Side-chain swaps in a minibinder against a bacterial GrpB family protein

The binder covered a broad, highly charged surface of a bacterial GrpB family protein. Strands and loops rich in basic residues lay beside a helical region where lysines and acidic side chains surrounded a small hydrophobic patch.

Target sequence: MTSERQNDGPVREVRVVPYDPAWPRQFLEEAERLRAVFGRELVDIHHIGSTSVPGLAAKPIIDILPVVRDIGVVDRFNGAMEELGYEAMGELGLPGRRYFRRTHVRDGFVCHTHHVHVYALGNPEIDRHLAFRDYLRANPEVARRYAELKQELARRFPHDIEGYMDGKDVFIKDVERTALAWWRRR

Starting binder, 91 residues in four helices: MKEELKELIEEIKQLMRLIERYIERHRDPERYRPYLKKFDELFDEFERSLDEEAFNELMEKIEDVLEEFDDADDLYDLIEKIMEAYRRAKQ

Backbone model:
């Protein structure tokens, strides 16, 4: 029995914050640790999600996508990942992925710092993550429009979370679709 | 106290409905639908017993699913409201 698991204190979700230019360095530091874990199984490793897009407000959680040769082999690295402070979540109900999350206790609260999404080479989820990242990197005006839309919706629906969600769903679906079509034409 | 519990229950139900909307909006909702069943099971257990472990597991599983959706940032205020309501209901 280990007493070094994270505390029983409340889990606190980290709120969206302005872009922090330290996020790329935080990715690079953790990527080096993950390279040591996966070794020859690793084909590539990507910074993904909102923290990978300069200027984009995000939850300060570093999303990392290692690409491996064989997803079934990844389970053999669970022990090494746990030694780095990750919780191995398996597929989390989703075939073809291995998910790990790293947490940290600060001031009695459990904070997530890194989410690791492992996919095998050729998995189409890789393209979806890279398309989102690269499209928004190339189109910072799109990120600004999203931020402005969220502010407008918060003013219009300050007490109606469903109205807020309805107002932004069309925009998000359009961005996701556009990013993937753009990516595929490159 | 009884009123605080009613408020807590209704807020948890609202959160579960909103998560379902995220799942059904996903390009492959079948990947996430098993979580909806798990949420219902944990919620039923919590509602029956008010067990703290059932509450904590329910909220943890919900947050696990939220991590899958980059645009779910609007639900964090509701989660904080639920956590606060739970703390009040325990007193």
């Amino acid at each position: 029995m280990t007493s070094e698991r994270q505390n029983d204190g409340p889990v606190r979700e980290v709120r969206v914050v302005p872009y922090d230019p330290a996020w790329p360095r935080q990715f690079l530091e953790e990527a080096e640790r993950l390279r040591a874990v996966f070794g020859r199984e690793l084909v590539d490793i990507h910074h993904i999600g909102s923290t990978s897009v300069p200027g984009l407000a995000a939850k300060p959680i570093i999303d990392i996508l290692p690409v491996v040769r064989d997803i079934g082999v990844v389970d053999r690295f669970n022990g090494a990942m746990e030694e780095l402070g990750y919780e191995a979540m398996g597929e989390l109900g989703l075939p073809g992925r291995r998910y790990f999350r790293r947490t940290h206790v600060r001031d009695g609260f459990v904070c997530h710092t890194h989410h690791v999404h492992v996919y095998a080479l050729g998995n189409p989820e890789i393209d979806r993550h890279l398309a989102f990242r690269d499209y928004l990197r190339a189109n910072p005006e799109v990120a600004r429009r999203y931020a402005e839309l969220k502010q407008e919706l918060a003013r219009r629906f300050p007490h109606d979370i469903e109205g807020y969600m309805d107002g932004k769903d069309v925009f998000i679906k359009d961005v996701e679709r556009t990013a993937l079509a753009w990516w595929r034409r490159r | 106290m009884k009123e605080e519990l009613k408020e807590l229950i209704e807020e948890i139900k609202q959160l579960m409905r909103l998560i379902e909307r995220y799942i059904e909006r996903h390009r492959d909702p079948e990947r996430y639908r098993p979580y909806l069943k798990k949420f219902d099971e944990l919620f039923d257990e919590f509602e029956r017993s008010l067990d703290e472990e059932a509450f904590n597991e329910l909220m943890e599983k919900i947050e696990d699913v939220l991590e899958e959706f980059d645009d779910a940032d609007d639900l964090y205020d509701l989660i904080e409201k639920i956590m606060e309501a739970y703390r009040r209901a325990k007193q």

Every structure and every effect on binding described here was computed rather than measured. Each variant was made from, and compared with, the best design so far, called the reference. Swaps always name binder residues.

Tyr32Phe/Glu67Asp/Tyr76Glu came first. Tyr32 had rested on target Leu94, and Tyr76 had hydrogen-bonded to target Lys59. Glu67 had engaged target Tyr99, Arg101, His112 and His115. Predicted binding was about equivalent, so the starting design remained the reference. In a shifted pose, Asp67 kept target Tyr99 and His115 but lost the others, Phe32 only grazed target Leu94, and Glu76 formed a salt bridge with target Lys59. Gains and losses may have cancelled.

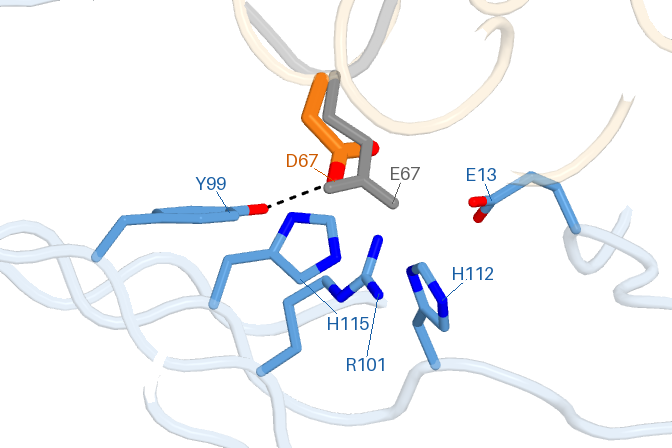
Glu67Asp with target Glu13, Tyr99, Arg101, His112 and His115, showing the old side chain in gray, the new in orange and target residues in blue. These views use one predicted model apiece and draw its polar contacts as dashes; the text goes by what most predictions agree on, which may be fewer bonds.

Arg21Phe/Tyr22Phe/Asp74Ser/Leu78Phe changed residues facing the target's Ile161, Tyr164 and Met165. Arg21 had also formed salt bridges with target Asp166 and Asp169, and Asp74 with target Lys168. The variant looked like a downgrade in the model and could not be placed reliably. Removing those charge pairs was a plausible cause, although no swap was tested alone.

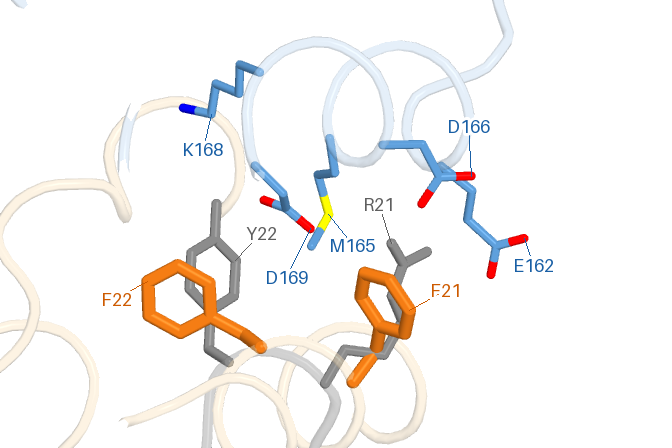
Arg21Phe/Tyr22Phe laid onto the earlier pose, with target Glu162, Met165, Asp166, Lys168 and Asp169.

Arg31His replaced a second-helix arginine that only brushed the target's Gly93, Leu94 and Pro95. Predicted affinity fell, and the binder's position became uncertain. Such light contacts did not explain the loss.

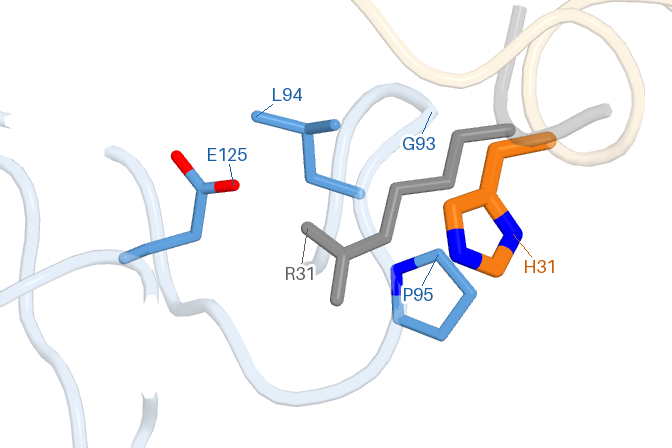
Arg31His with target Gly93, Leu94, Pro95 and Glu125.

Glu67Asp/Glu80Asn shortened the third-helix acid paired with target Arg101 and neutralized the fourth-helix acid paired with target Arg15. Computed affinity went up, and this variant became the reference. Asp67 now paired with target Arg12 and still lay against target His115, while Asn80 made only glancing contact. The shorter acid may have suited Arg12, but the gain could not be assigned to either swap.

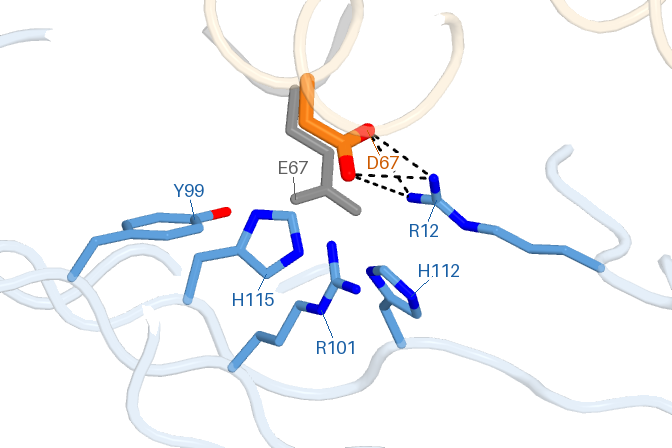
Glu67Asp with target Arg12, Tyr99, Arg101, His112 and His115.

Arg17Lys/Arg21Ile/Tyr22Gln/Leu75Ser altered the cover over the hydrophobic patch. Arg21 and Tyr22 had lain on target Met165 and Leu75 on target Ile161, while Arg17 and Arg21 paired with target Glu162 and Asp166, respectively. The swaps produced looser predicted binding, with no dependable pose. Losing both nonpolar cover and a salt bridge may have been responsible.

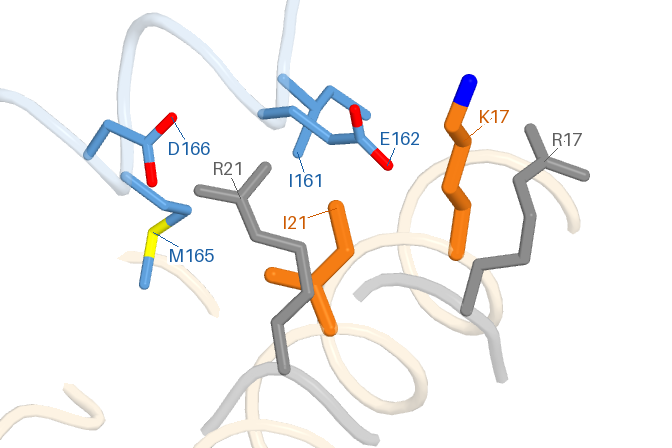
Arg17Lys/Arg21Ile with target Ile161, Glu162, Met165 and Asp166.

In Arg25Gln/Arg48Glu, first-helix Arg25 had paired with target Asp169 and touched target Lys173, whereas Arg48 had no lasting contact. The calculation pointed to a poorer binder and left its placement unresolved. The missing Arg25 salt bridge was the likelier cause, though the binder also became more negative overall.

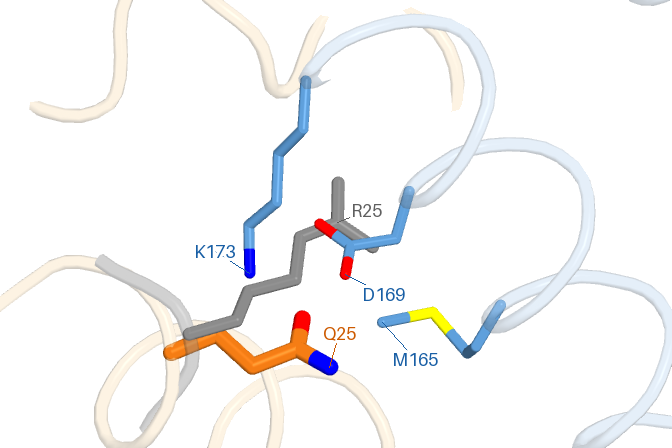
Arg25Gln with target Met165, Asp169 and Lys173.

Tyr22Val/Tyr32Gly/Phe69Ser/Met83Ile followed. Tyr22 had leaned on target Met165, Tyr32 had skimmed target Leu92 and Leu94, and Met83 had grazed target Pro10. Phe69 had no regular target partner. Expected affinity dropped, and no clear pose emerged. Stripping out aromatic rings and putting glycine in a helix may have weakened the binder's own fold.

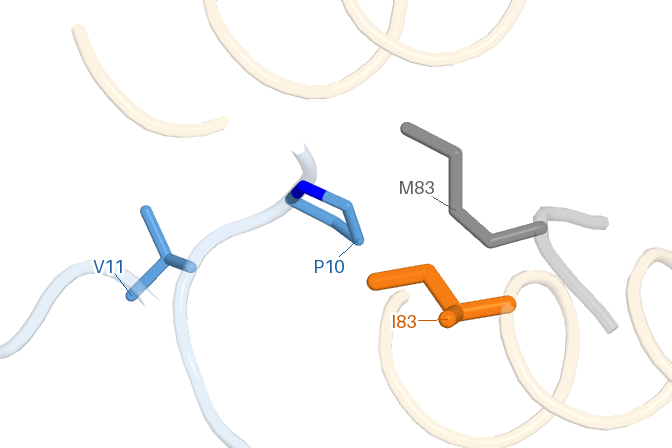
Met83Ile with target Pro10 and Val11.

Arg21Lys/Tyr22Lys/Glu63Tyr/Arg87Lys changed the pair over target Met165, a third-helix acid paired with target Arg12, and an arginine just reaching target Val11. Predicted affinity went up, giving a new reference. Lys21 stayed on target Met165 and bridged to target Glu162 and Asp166, while Lys22 made little contact. Tyr63 lay against target Arg12 and Val14 and hydrogen-bonded to the backbone of the former. Unlike the earlier replacements at position 21, lysine kept a positive charge beside the target's acids, which probably helped the combination.

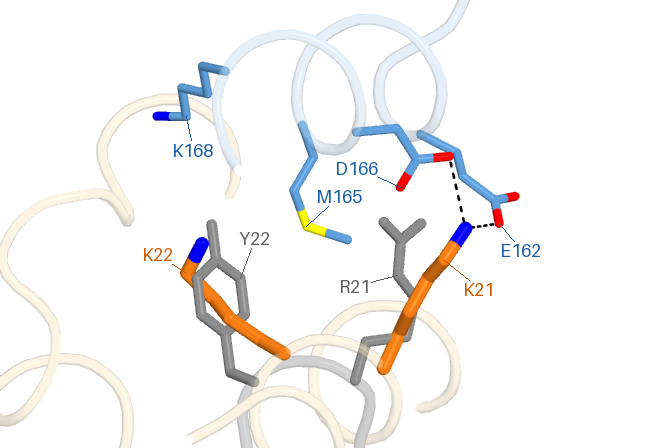
Arg21Lys/Tyr22Lys with target Glu162, Met165, Asp166 and Lys168.

In His26Tyr/Arg27Tyr/Glu84Gln, only loop residue Arg27 had held steady contacts, pairing with target Glu125 while sitting against the like charge of target Arg128. The swaps gave tighter modelled binding and were carried forward. From the end of the first helix, Tyr26 covered target Asp169, Val170 and Lys173 and hydrogen-bonded to the backbone of target Asp166. Tyr27 hardly reached the target, and Gln84 stayed clear. Both the added packing and relief from arginine repulsion could have contributed.

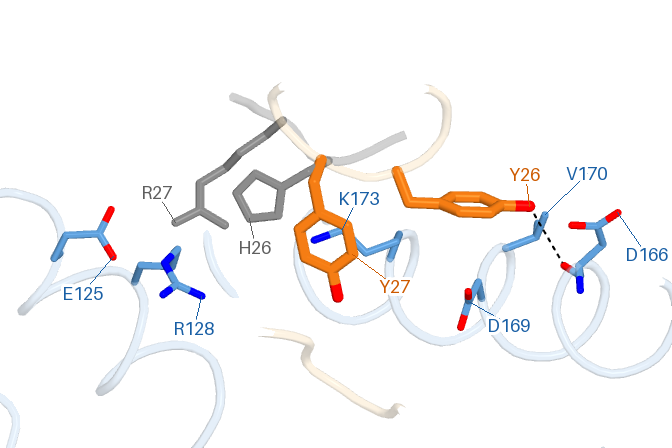
His26Tyr/Arg27Tyr with target Glu125, Arg128, Asp166, Asp169, Val170 and Lys173.

Lys22Glu/Asp64Trp/Lys87Ala replaced a lysine by now paired with target Asp169, an aspartate paired with target Arg101, and a lysine brushing target Val11 and Phe109. This looked like a large downgrade in the prediction, with no trustworthy pose. Glu22 would have faced another acid, and bulky Trp64 could not keep the salt bridge, so either might have done the damage.

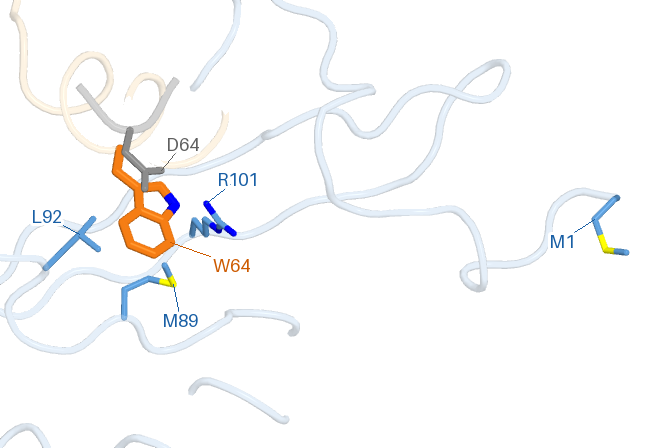
Asp64Trp with target Met1, Met89, Leu92 and Arg101.

Glu60Gln/Asp73Arg changed two acids. Glu60 had no stable partner in this reference, while Asp73, early in the fourth helix, touched target Val16 and paired with target Lys150 and Lys168. Predicted affinity fell sharply, and the binder had no settled position. A positive charge between those lysines was the most likely cause.

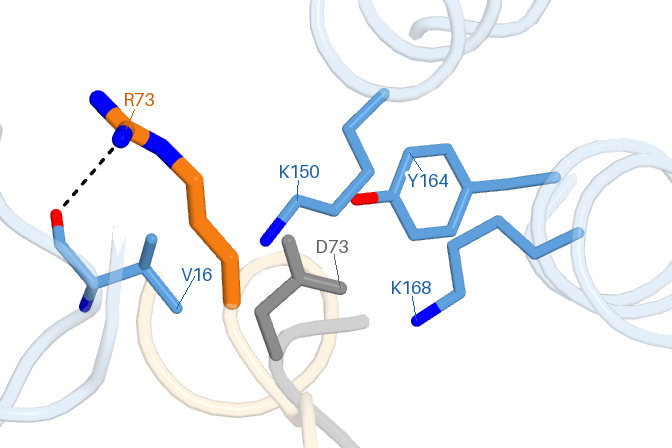
Asp73Arg with target Val16, Lys150, Tyr164 and Lys168.

Tyr26Phe/Glu60Gln/Asp70Gly/Tyr76Trp changed the unpaired Glu60 along with tyrosines hydrogen-bonded to target Asp166 and Lys59, and a loop acid paired with target Arg128 and Lys173. Computed affinity went down. Phe26 kept its packing and Trp76 lay on target Arg12 and Val14, but neither kept its hydrogen bond. Gly70 lost contact, and Gln60 only grazed target Arg101. The lost polar interactions probably added up.

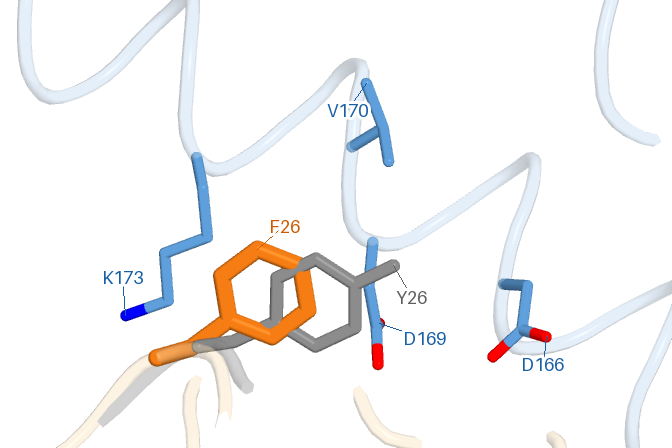
Tyr26Phe with target Asp166, Asp169, Val170 and Lys173.

Tyr76Glu, on its own, replaced the fourth-helix ring that rested on target Val14 and hydrogen-bonded to target Lys59. It produced tighter predicted binding and became the reference. Glu76 only skimmed target Arg15 and Lys59, while binder Asp73 gained packing against target Tyr164 and binder Tyr63 lost its hydrogen bond. Direct contacts explained little, but longer-range attraction to these basic loops may have favored an acid.

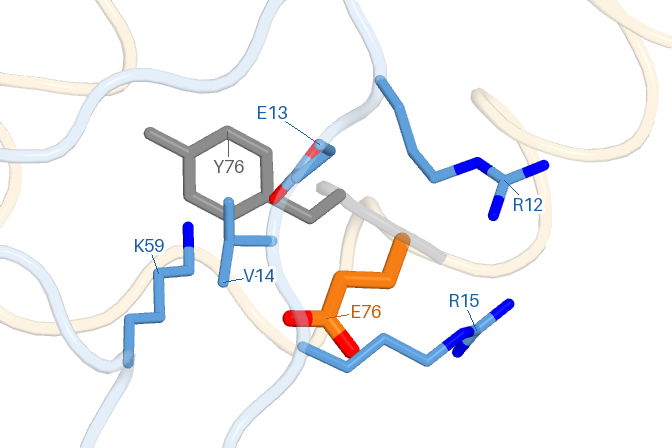
Tyr76Glu with target Arg12, Glu13, Val14, Arg15 and Lys59.

Tyr27Glu put an acid in place of a loop tyrosine that lightly touched target Lys173. The model indicated a much poorer binder. Glu27 scarcely reached target Arg128, and the pose shifted, parting binder Leu18 from target Ile161 and binder Arg25 from target Glu162 as other contacts formed. The cost may have come from reseating the first helix.

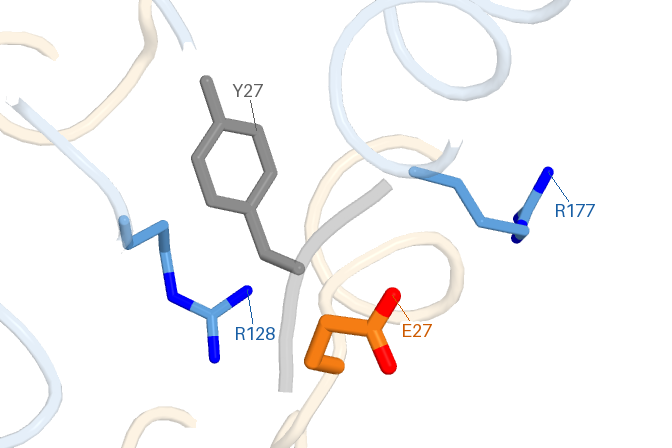
Tyr27Glu with target Arg128 and Arg177, the old binder laid onto the new pose.

Arg25Tyr/Arg31Tyr/Asp71Pro/Asp73Asn neutralized four side chains. Arg25 had paired with target Glu162 and Asp166, and Arg31 had rested on target Leu94. Between them, Asp71 and Asp73 had held target Tyr146, Lys150, Tyr164 and Lys168. Expected affinity dropped steeply, leaving no credible pose. Lost salt bridges probably contributed, and proline may also have distorted the loop whose backbone bonded to target Lys168.

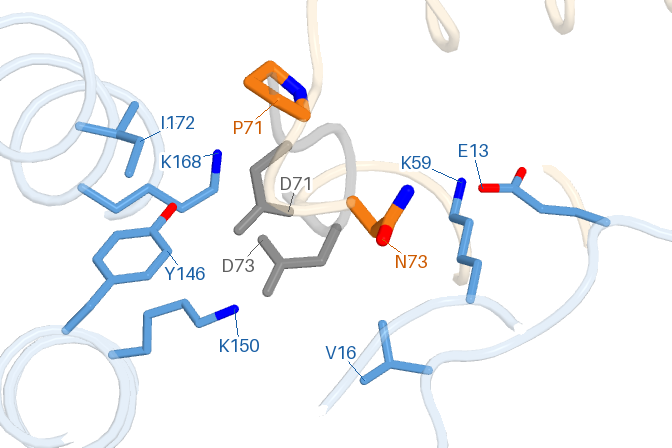
Asp71Pro/Asp73Asn laid onto the earlier pose, with target residues including Tyr146, Lys150, Lys168 and Ile172.

Glu60Ile replaced a third-helix acid that, in this reference, formed a salt bridge with target Arg101. Predicted affinity went far down. Ile60 merely brushed target Arg5, and a new pairing of binder Glu76 with target Lys59 did not compensate. A nonpolar side chain apparently could not stand in for the charge beside that arginine.

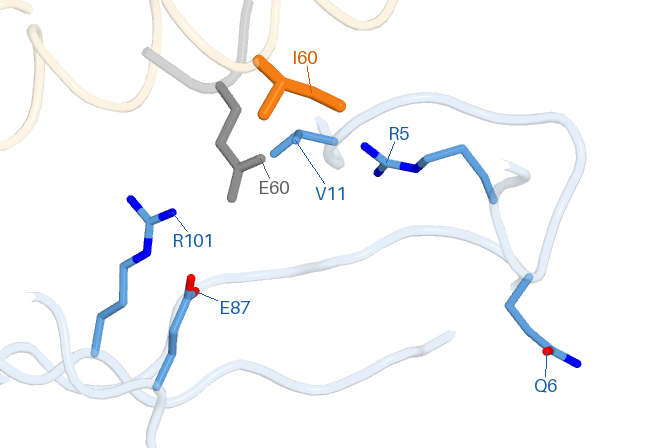
Glu60Ile with target Arg5, Gln6, Val11, Glu87 and Arg101.

Tyr32Phe removed the hydroxyl from a second-helix residue that no longer had a persistent target contact. It produced far looser predicted binding. Phe32 also stayed off the target, but the first helix's contacts changed, with binder Arg25 losing target Glu162 and binder Tyr26 losing its hydrogen bond to target Asp166. Local contacts offered no explanation. The same swap had been tolerated within the first variant, suggesting an indirect effect that depended on the surrounding sequence.

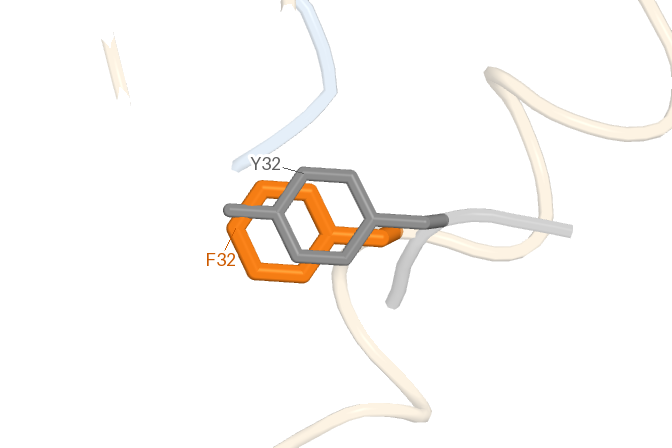
Tyr32Phe, with no target residue close enough to be drawn.

The best design was the reference established by Tyr76Glu, and it was predicted to bind far better than the start, with a confidently modelled interface. It carried Arg21Lys/Tyr22Lys/His26Tyr/Arg27Tyr/Glu63Tyr/Glu67Asp/Tyr76Glu/Glu80Asn/Glu84Gln/Arg87Lys.

Final binder sequence: MKEELKELIEEIKQLMRLIEKKIERYYDPERYRPYLKKFDELFDEFERSLDEEAFNELMEKIYDVLDEFDDADDLEDLINKIMQAYKRAKQ

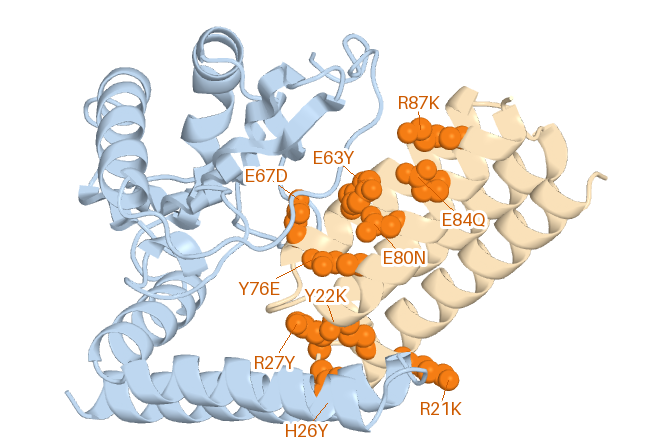
The whole final complex, with the target pale blue, the binder pale orange and side chains that differ from the start as orange spheres.

The predictions favored a binder whose charges matched the target patch by patch. Binder Asp71, Asp73 and Asp74 gathered around target Lys150 and Lys168, with binder Asp70 reaching target Lys173. On the third helix, acids at 60 and 64 met target Arg101, Glu68 met target Arg97, and Asp67 hydrogen-bonded to target Tyr99. An acid was also preferred to tyrosine at binder position 76, near the basic loops. The first helix called for the opposite charge, with lysine or arginine at 21, 22 and 25 facing target Glu162, Asp166 and Asp169. Binder Leu18 and Leu78 supplied nonpolar cover for target Ile161, and Tyr26 combined ring packing with a hydrogen bond.

Single swaps supported Arg31, Tyr27, Tyr32, Glu60 and Glu76 in the binder, each against one alternative, while the other preferences rested on grouped swaps or modelled contacts. The predictions argued against neutralizing or reversing the binder's charges facing target Arg101, Lys150, Lys168 and the acidic helix face, and against an acid at binder position 27. They also favored caution at 31 and 32, where side chains that made little contact with the target were still costly to change.